# Substitutions in a minibinder against a Veillonellaceae Tat pathway signal sequence domain protein

The target is a Tat pathway signal sequence domain protein from Veillonellaceae.

Target sequence: MHVKKIATALFFSVLMTAAVGASGTYWQYDANTQIDMKSAKVSYKSGEKILTFRTVETAEDSISYCTYVYNAAEQTIQLQRMVTKTPTHQYESTFYPESVRTGNATIKARAHMAEMLMQHLGH

Starting binder sequence: MALEKLKESAEELLKSNSSYWQLDKMLIALFVKVEKLYKNGELTKEEIKEIIELVEKEGKDLEKQYRKYFDNFVKKLEELIEEN

The two are predicted to dock like this:
């Protein structure tokens, strides 16, 4: 276990997915989504439980590396950073938090994923 | 032939109530499809211009932050046809 796990794991996951993905404790959530289980960390900010976790999400011609931040108390989920690689380009995107209560099915499904992860971690 | 499906996809995104991150992801996927068809010779520059015109026309009244993602998509299409 190295001191810079989060930063190293982020770069290492992007670089090492082809080489060590099967050994990296990824959970296959569905056909196109893997959760990096070692990335899932619970912290507390002003008494509010915050889950941060990363996924690898595939499409026909792209792979997206996503970092999510979930606030259970406020019921918000944020795709904080997404790096999408295509055969020809790499894109980086950031987003604001979204309300789970008013969010669409995709937002609610990601919040549900976050709740399952917290339960798995004993929170 | 492919043009009608691509325009239909763009129209669906223009009318959607997707989150910004879902919209961005779907527009990147749509661009990749357009790029692939163009480089394979299955889509012409003029057909890509039709997609651009559709998006600009139907997107002009979108909320500023939402429109930003379509403007980026249009920019990528313009760069694609300028390269060839």
């Amino acid at each position: 276990m190295h001191v810079k796990k989060i930063a190293t794991a982020l770069f290492f996951s992007v670089l090492m997915t082809a080489a060590v993905g099967a050994s990296g404790t990824y959970w296959q959530y569905d056909a196109n989504t893997q959760i990096d289980m070692k990335s899932a960390k619970v912290s507390y900010k002003s008494g509010e439980k915050i889950l941060t976790f990363r996924t690898v999400e595939t499409a026909e011609d792209s792979i997206s590396y996503c970092t999510y931040v979930y606030n259970a108390a406020e019921q918000t989920i944020q795709l904080q950073r997404m790096v999408t690689k295509t055969p020809t380009h790499q894109y980086e995107s950031t987003f604001y938090p979204e309300s789970v209560r008013t969010g669409n099915a995709t937002i609610k499904a990601r919040a549900h994923m976050a709740e399952m992860l917290m339960q798995h971690l004993g929170h | 032939m492919a043009l009608e499906k691509l325009k239909e996809s763009a129209e669906e995104l223009l009318k959607s109530n997707s989150s910004y991150w879902q919209l961005d992801k779907m527009l990147i996927a749509l661009f990749v499809k357009v790029e692939k068809l163009y480089k394979n010779g299955e889509l012409t520059k003029e057909e890509i211009k039709e997609i651009i015109e559709l998006v600009e026309k139907e997107g002009k009244d979108l909320e500023k932050q939402y429109r930003k993602y379509f403007d980026n998509f249009v920019k990528k299409l313009e760069e694609l046809i300028e390269e060839n």

All structures and outcomes described here are predictions from a structural model, plausible but unverified by measurement.

## Lys36 to Glu

Changing Lys36 to Glu, in the binder's second helix, is computed to be unfavorable. In the starting design this lysine forms a salt bridge with Asp61, in a target loop. Glutamate reverses the charge, probably turning attraction into repulsion, although the mutant has no reliably modelled binding mode in which to check this. The starting design remains the running best.

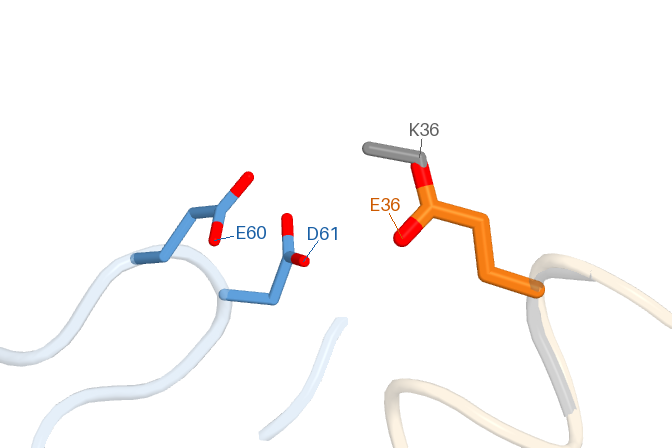
Lys36 to Glu is laid onto the earlier design's pose near target Glu60 and Asp61, with the old side chain gray, the new one orange and the target's residues blue. Only one of the repeated predictions is pictured each time, with dashes for its possible hydrogen bonds; the description keeps to bonds found in a majority of the models.

## Glu35 to Met

The mutant with Glu35 changed to Met ranks worse. Glu35, also in helix 2, rests against Thr88 in a target loop and forms a hydrogen bond with it. Methionine offers a flexible, nonpolar side chain that is a poor hydrogen-bond partner, which may explain the decline. Its own contacts are uncertain, and Glu35 stays.

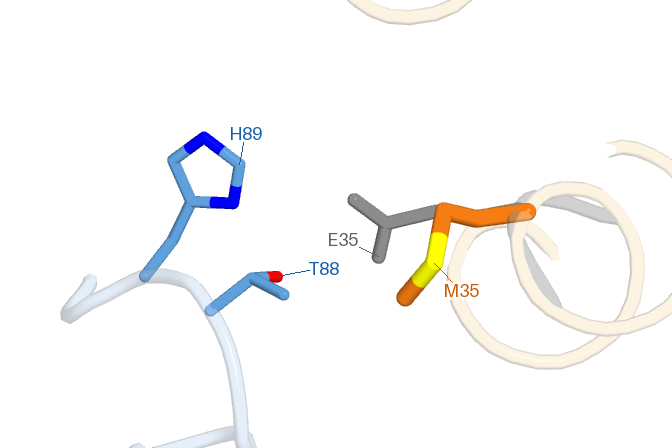
Glu35 to Met is overlaid on the earlier design's pose beside target Thr88 and His89.

## Lys25 to Glu

Substituting Lys25 to Glu is expected to hurt. From helix 2, the lysine makes a salt bridge with target Glu57 and lies against target Met82, both in strands. Lysine suits such a site because it carries a positive tip on a hydrocarbon stem. Glutamate would presumably face a like charge, and the model cannot place this mutant with confidence. The substitution is dropped.

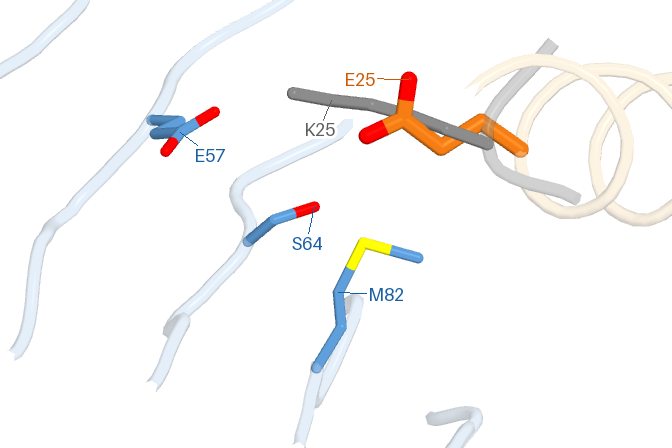
Lys25 to Glu is shown with target Glu57, Ser64 and Met82.

## Glu35 to Gln

The substitution Glu35 to Gln is inferior by the score. Glutamine has nearly the shape of glutamate and could in principle keep the hydrogen bond to target Thr88, yet no dependable pose emerges. Since both neutral replacements fall short, the position may need the charged carboxylate, which is a stronger hydrogen-bond acceptor than an amide. The running best is unchanged.

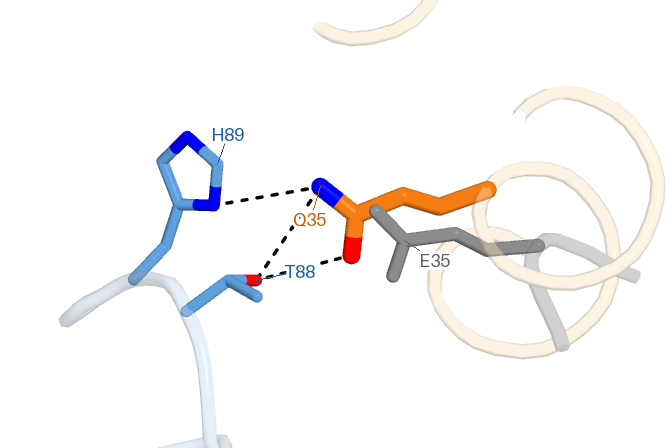
Glu35 to Gln appears next to target Thr88 and His89.

## Met1 to Ser

With Met1 changed to Ser, the design ranks about the same. This residue lies in the loop at the binder's amino terminus, and neither side chain makes a lasting contact with the target. Exchanging a hydrophobic group for a small polar one seems to matter little here, and Met1 is retained.

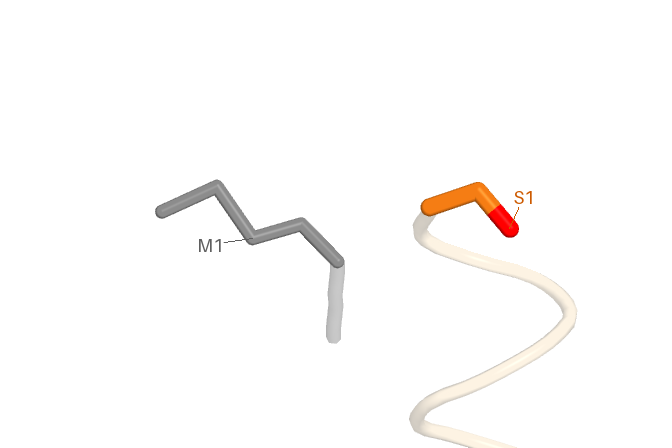
Met1 to Ser is shown with no target residue close enough to draw.

## Glu8 to Lys

Changing Glu8 to Lys is computed to be roughly neutral. The position is in the binder's first helix and has no steady partner on the target before or after. Unlike the charge reversals at positions 25 and 36, this one disturbs no salt bridge across the interface, which probably explains the tolerance. It is not carried forward.

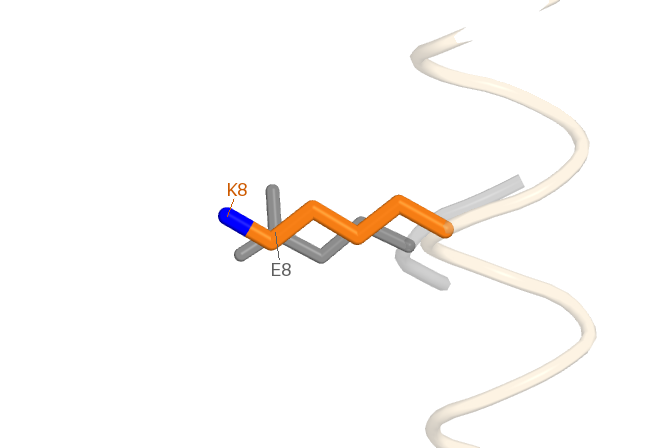
Glu8 to Lys is shown without target residues, as none lies near enough.

## Ser19 to Asn

The mutant with Ser19 changed to Asn is predicted to bind more tightly. Position 19 lies in the binder loop just before helix 2, and both residues touch Ile107 in a target helix. Because the partner is the same, the contacts do not explain the gain. The larger neutral amide might fit the surface better or steady the loop. This mutant becomes the running best, and Asn19 is carried forward.

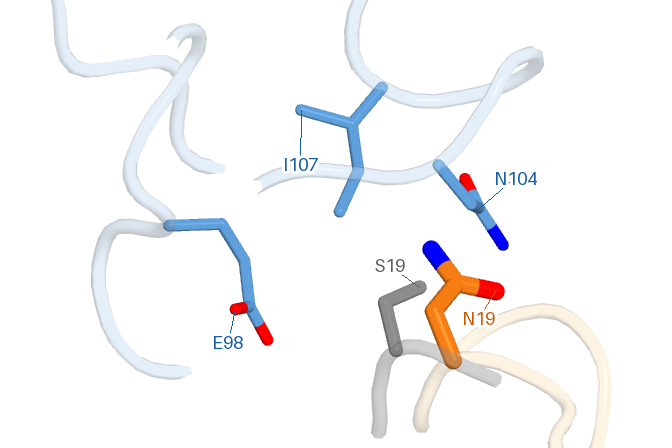
Ser19 to Asn is shown among target Glu98, Asn104 and Ile107.

## Gln65 to Ile

Substituting Gln65 to Ile ranks far worse than the running best. Gln65, in the binder's fourth helix, has no persistent target contact, and the mutant's position on the target is uncertain, so no particular lost interaction accounts for the result. One possibility is that isoleucine, which is nonpolar and branches close to the backbone, disturbs the binder's own structure. Gln65 is kept.

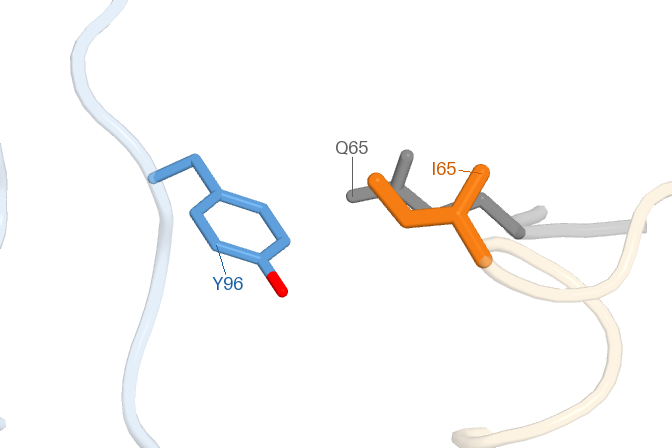
Gln65 to Ile is drawn with target Tyr96.

## Lys25 to Ile

Changing Lys25 to Ile is expected to hurt badly. Isoleucine could plausibly pack against target Met82, but it cannot replace the salt bridge to target Glu57, and the model finds no convincing arrangement for the complex. Together with the glutamate result, this suggests that avoiding repulsion is insufficient: the site appears to want lysine's positive charge and reach. Lys25 stays.

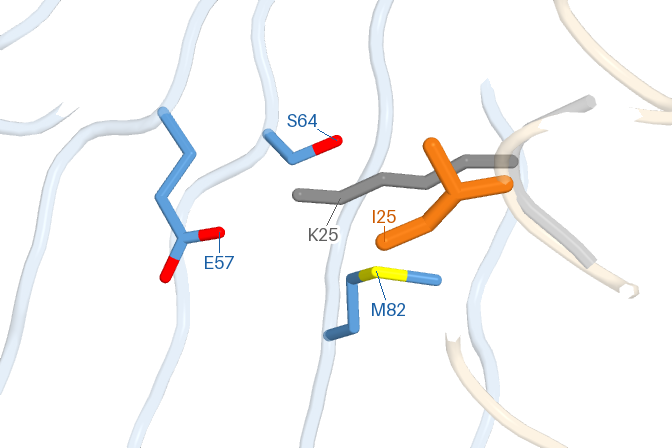
Lys25 to Ile is seen beside target Glu57, Ser64 and Met82.

## Trp21 to Leu

The substitution Trp21 to Leu is computed to be strongly unfavorable. In the running best, this helix 2 tryptophan nestles among target Tyr68, Ile77, Leu79, Phe95, Thr106 and Ile107, a largely hydrophobic site where strands, a loop and a helix meet. Leucine is hydrophobic too, but it is much smaller and probably cannot span these residues as the flat indole ring does. The mutant has no trustworthy pose and is set aside.

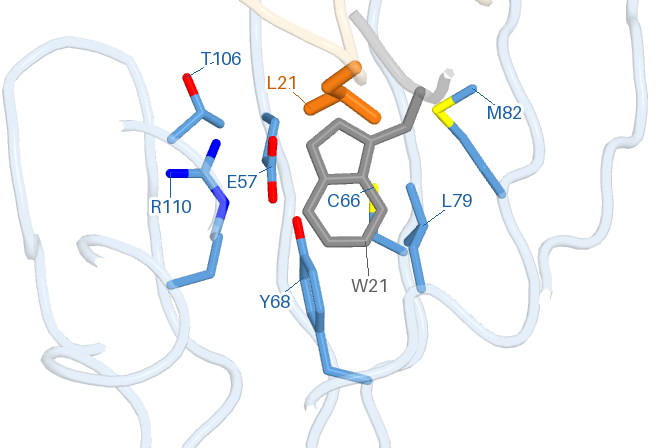
Trp21 to Leu is shown with target Glu57, Cys66, Tyr68, Leu79, Met82, Thr106 and Arg110.

## Trp21 to Met

With Trp21 changed to Met, the design is predicted to bind much more weakly. Methionine is flexible and often adapts to nonpolar pockets, but it lacks the broad face that tryptophan presents to target Tyr68, Phe95 and their neighbors. Again the binding mode is unresolved. The two replacements suggest that this site needs bulk and perhaps aromatic character as well as hydrophobicity. Trp21 is retained.

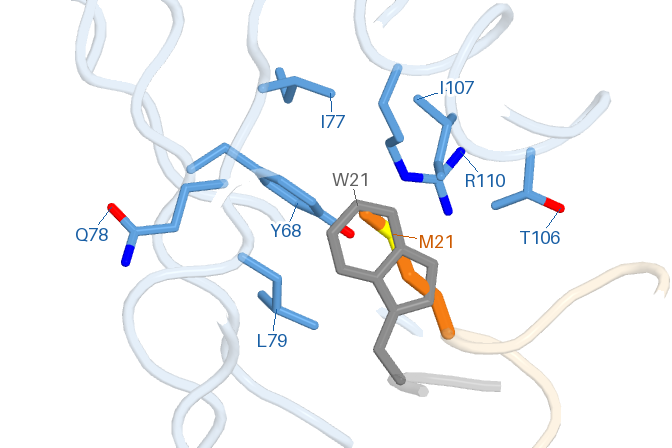
Trp21 to Met is shown with target Tyr68, Ile77, Gln78, Leu79, Thr106, Ile107 and Arg110.

## Lys25 to Glu in the Asn19 design

Made in the design that carries Asn19, the substitution Lys25 to Glu is far inferior by the score. It again removes the positive partner of target Glu57 and the lysine stem that lies against target Met82, and the complex cannot be modelled with assurance. Whatever Asn19 contributes, it does not appear to compensate for an acid at this position. The running best stands.

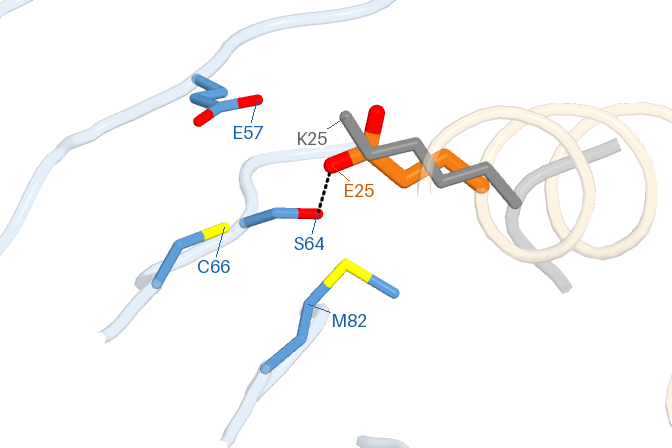
Lys25 to Glu in the Asn19 design is drawn with target Glu57, Ser64, Cys66 and Met82.

## Lys76 to Asp

The mutant with Lys76 changed to Asp ranks far better. Lys76, in helix 4, packs against Tyr91 in a target strand, whereas the shorter aspartate only grazes that ring. A diminished contact does not by itself explain so large a gain. The lysine's packing is evidently dispensable, and a negative charge may be a better electrostatic match for this part of the target. Asp76 joins Asn19 in the new running best.

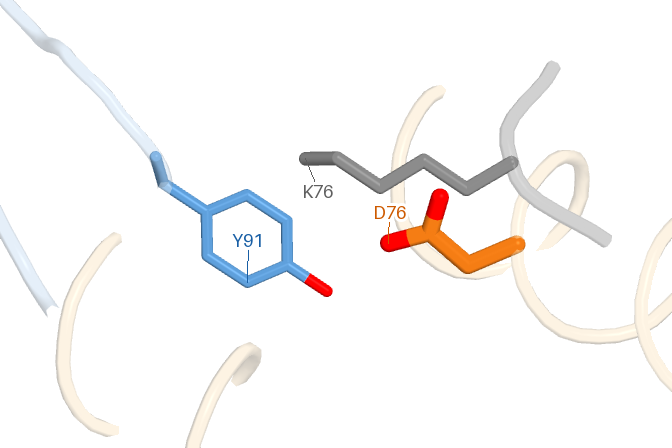
Lys76 to Asp is shown beside target Tyr91.

## Val32 to Lys

Substituting Val32 to Lys is predicted to weaken binding greatly. Val32, in helix 2, fits against Asp61 and Thr86 in the target's loops. A lysine might seem a natural partner for Asp61, but the mutant yields no credible pose to support such a pairing. The likely inference is that the space suits a compact nonpolar side chain and is crowded by a long charged one. Val32 stays.

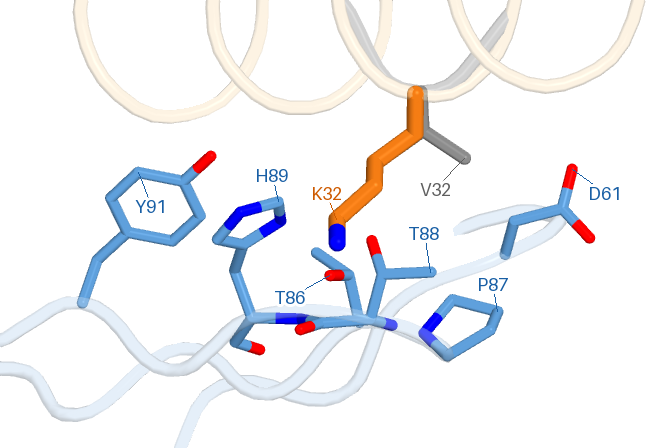
Val32 to Lys is laid onto the earlier design's pose among target Asp61, Thr86, Pro87, Thr88, His89 and Tyr91.

## Asn19 to Asp

Changing Asn19 to Asp is computed to be highly unfavorable. In the running best, Asn19 lies against target Thr106 and Ile107. Aspartate keeps the contact with Thr106 and adds a hydrogen bond to it, but loses Ile107. Elsewhere, binder Tyr20 gains a contact with target Glu98, while binder Gln22 and Glu35 lose their packing against target Thr106 and Thr88, respectively.

Serine and asparagine are both neutral and both touch Ile107, so a charge may be poorly tolerated beside that hydrophobic residue. The new hydrogen bond apparently does not repay the wider rearrangement, and Asn19 is kept.

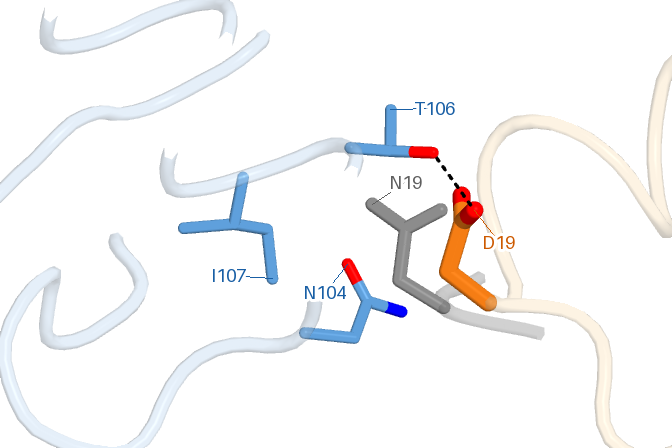
Asn19 to Asp is shown with target Asn104, Thr106 and Ile107.

## Gln22 to Glu

The substitution Gln22 to Glu is expected to help. In the running best, this helix 2 glutamine simply rests against target Thr106. Glutamate preserves that packing and forms hydrogen bonds with both Thr106 and Asn104, in the neighboring target loop. Its carboxylate probably suits these polar partners better than the amide does. In contrast to Asp19, it gains hydrogen bonds without surrendering a packing partner. Glu22 is carried forward.

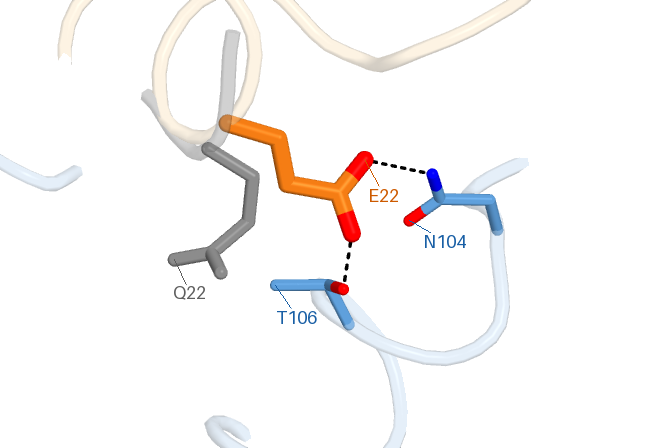
Gln22 to Glu is shown with target Asn104 and Thr106.

## The resulting design and what the target favors

The overall best design combines Ser19 to Asn, Lys76 to Asp and Gln22 to Glu. It ranks far better than the starting design, and its interface is modelled with confidence.

Final binder sequence: MALEKLKESAEELLKSNSNYWELDKMLIALFVKVEKLYKNGELTKEEIKEIIELVEKEGKDLEKQYRKYFDNFVKDLEELIEEN

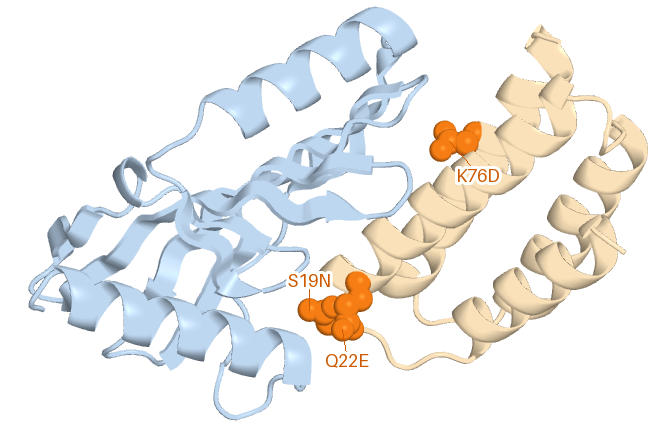
The whole final complex is shown with the target pale blue, the binder pale orange and the side chains that differ from the start as orange spheres.

The predictions favor an interface built around binder helix 2. It needs a large aromatic side chain at position 21, where tryptophan meets target Tyr68, Ile77, Leu79, Phe95, Thr106, Ile107 and Arg110. Lysine is favored at 25, for target Glu57 and Met82, and compact valine at 32, against target Asp61 and Thr86. Glutamate is preferred at 22, for target Asn104 and Thr106, and at 35, for target Thr88. In the preceding loop, neutral Asn19 suits target Ile107. Lysine is also preferred to glutamate at 36, although its salt bridge to target Asp61 is not seen in the final model.

On helix 4, the predictions favor aspartate at 76. In the final complex, binder Asp76 and Glu79 both form salt bridges with target Lys4, a possible reason for that preference, though the Asp76 pairing is not evident when the substitution is first made.

Other binder contacts are present but untested by substitution. Tyr20 and Tyr69 lie against target Phe95, Ile28 against target Thr84 and Tyr91, and Asn72 against target His2, while Asp24 forms hydrogen bonds with target His2 and Ser93.

The changes to avoid, according to the predictions, are smaller aliphatic residues at binder position 21, an acidic or nonpolar residue at 25, lysine at 32, neutral replacements at 35 and acids at 19 or 36. Positions 1 and 8 appear tolerant, but lacking a target contact does not guarantee tolerance, and glutamine is strongly favored over isoleucine at 65.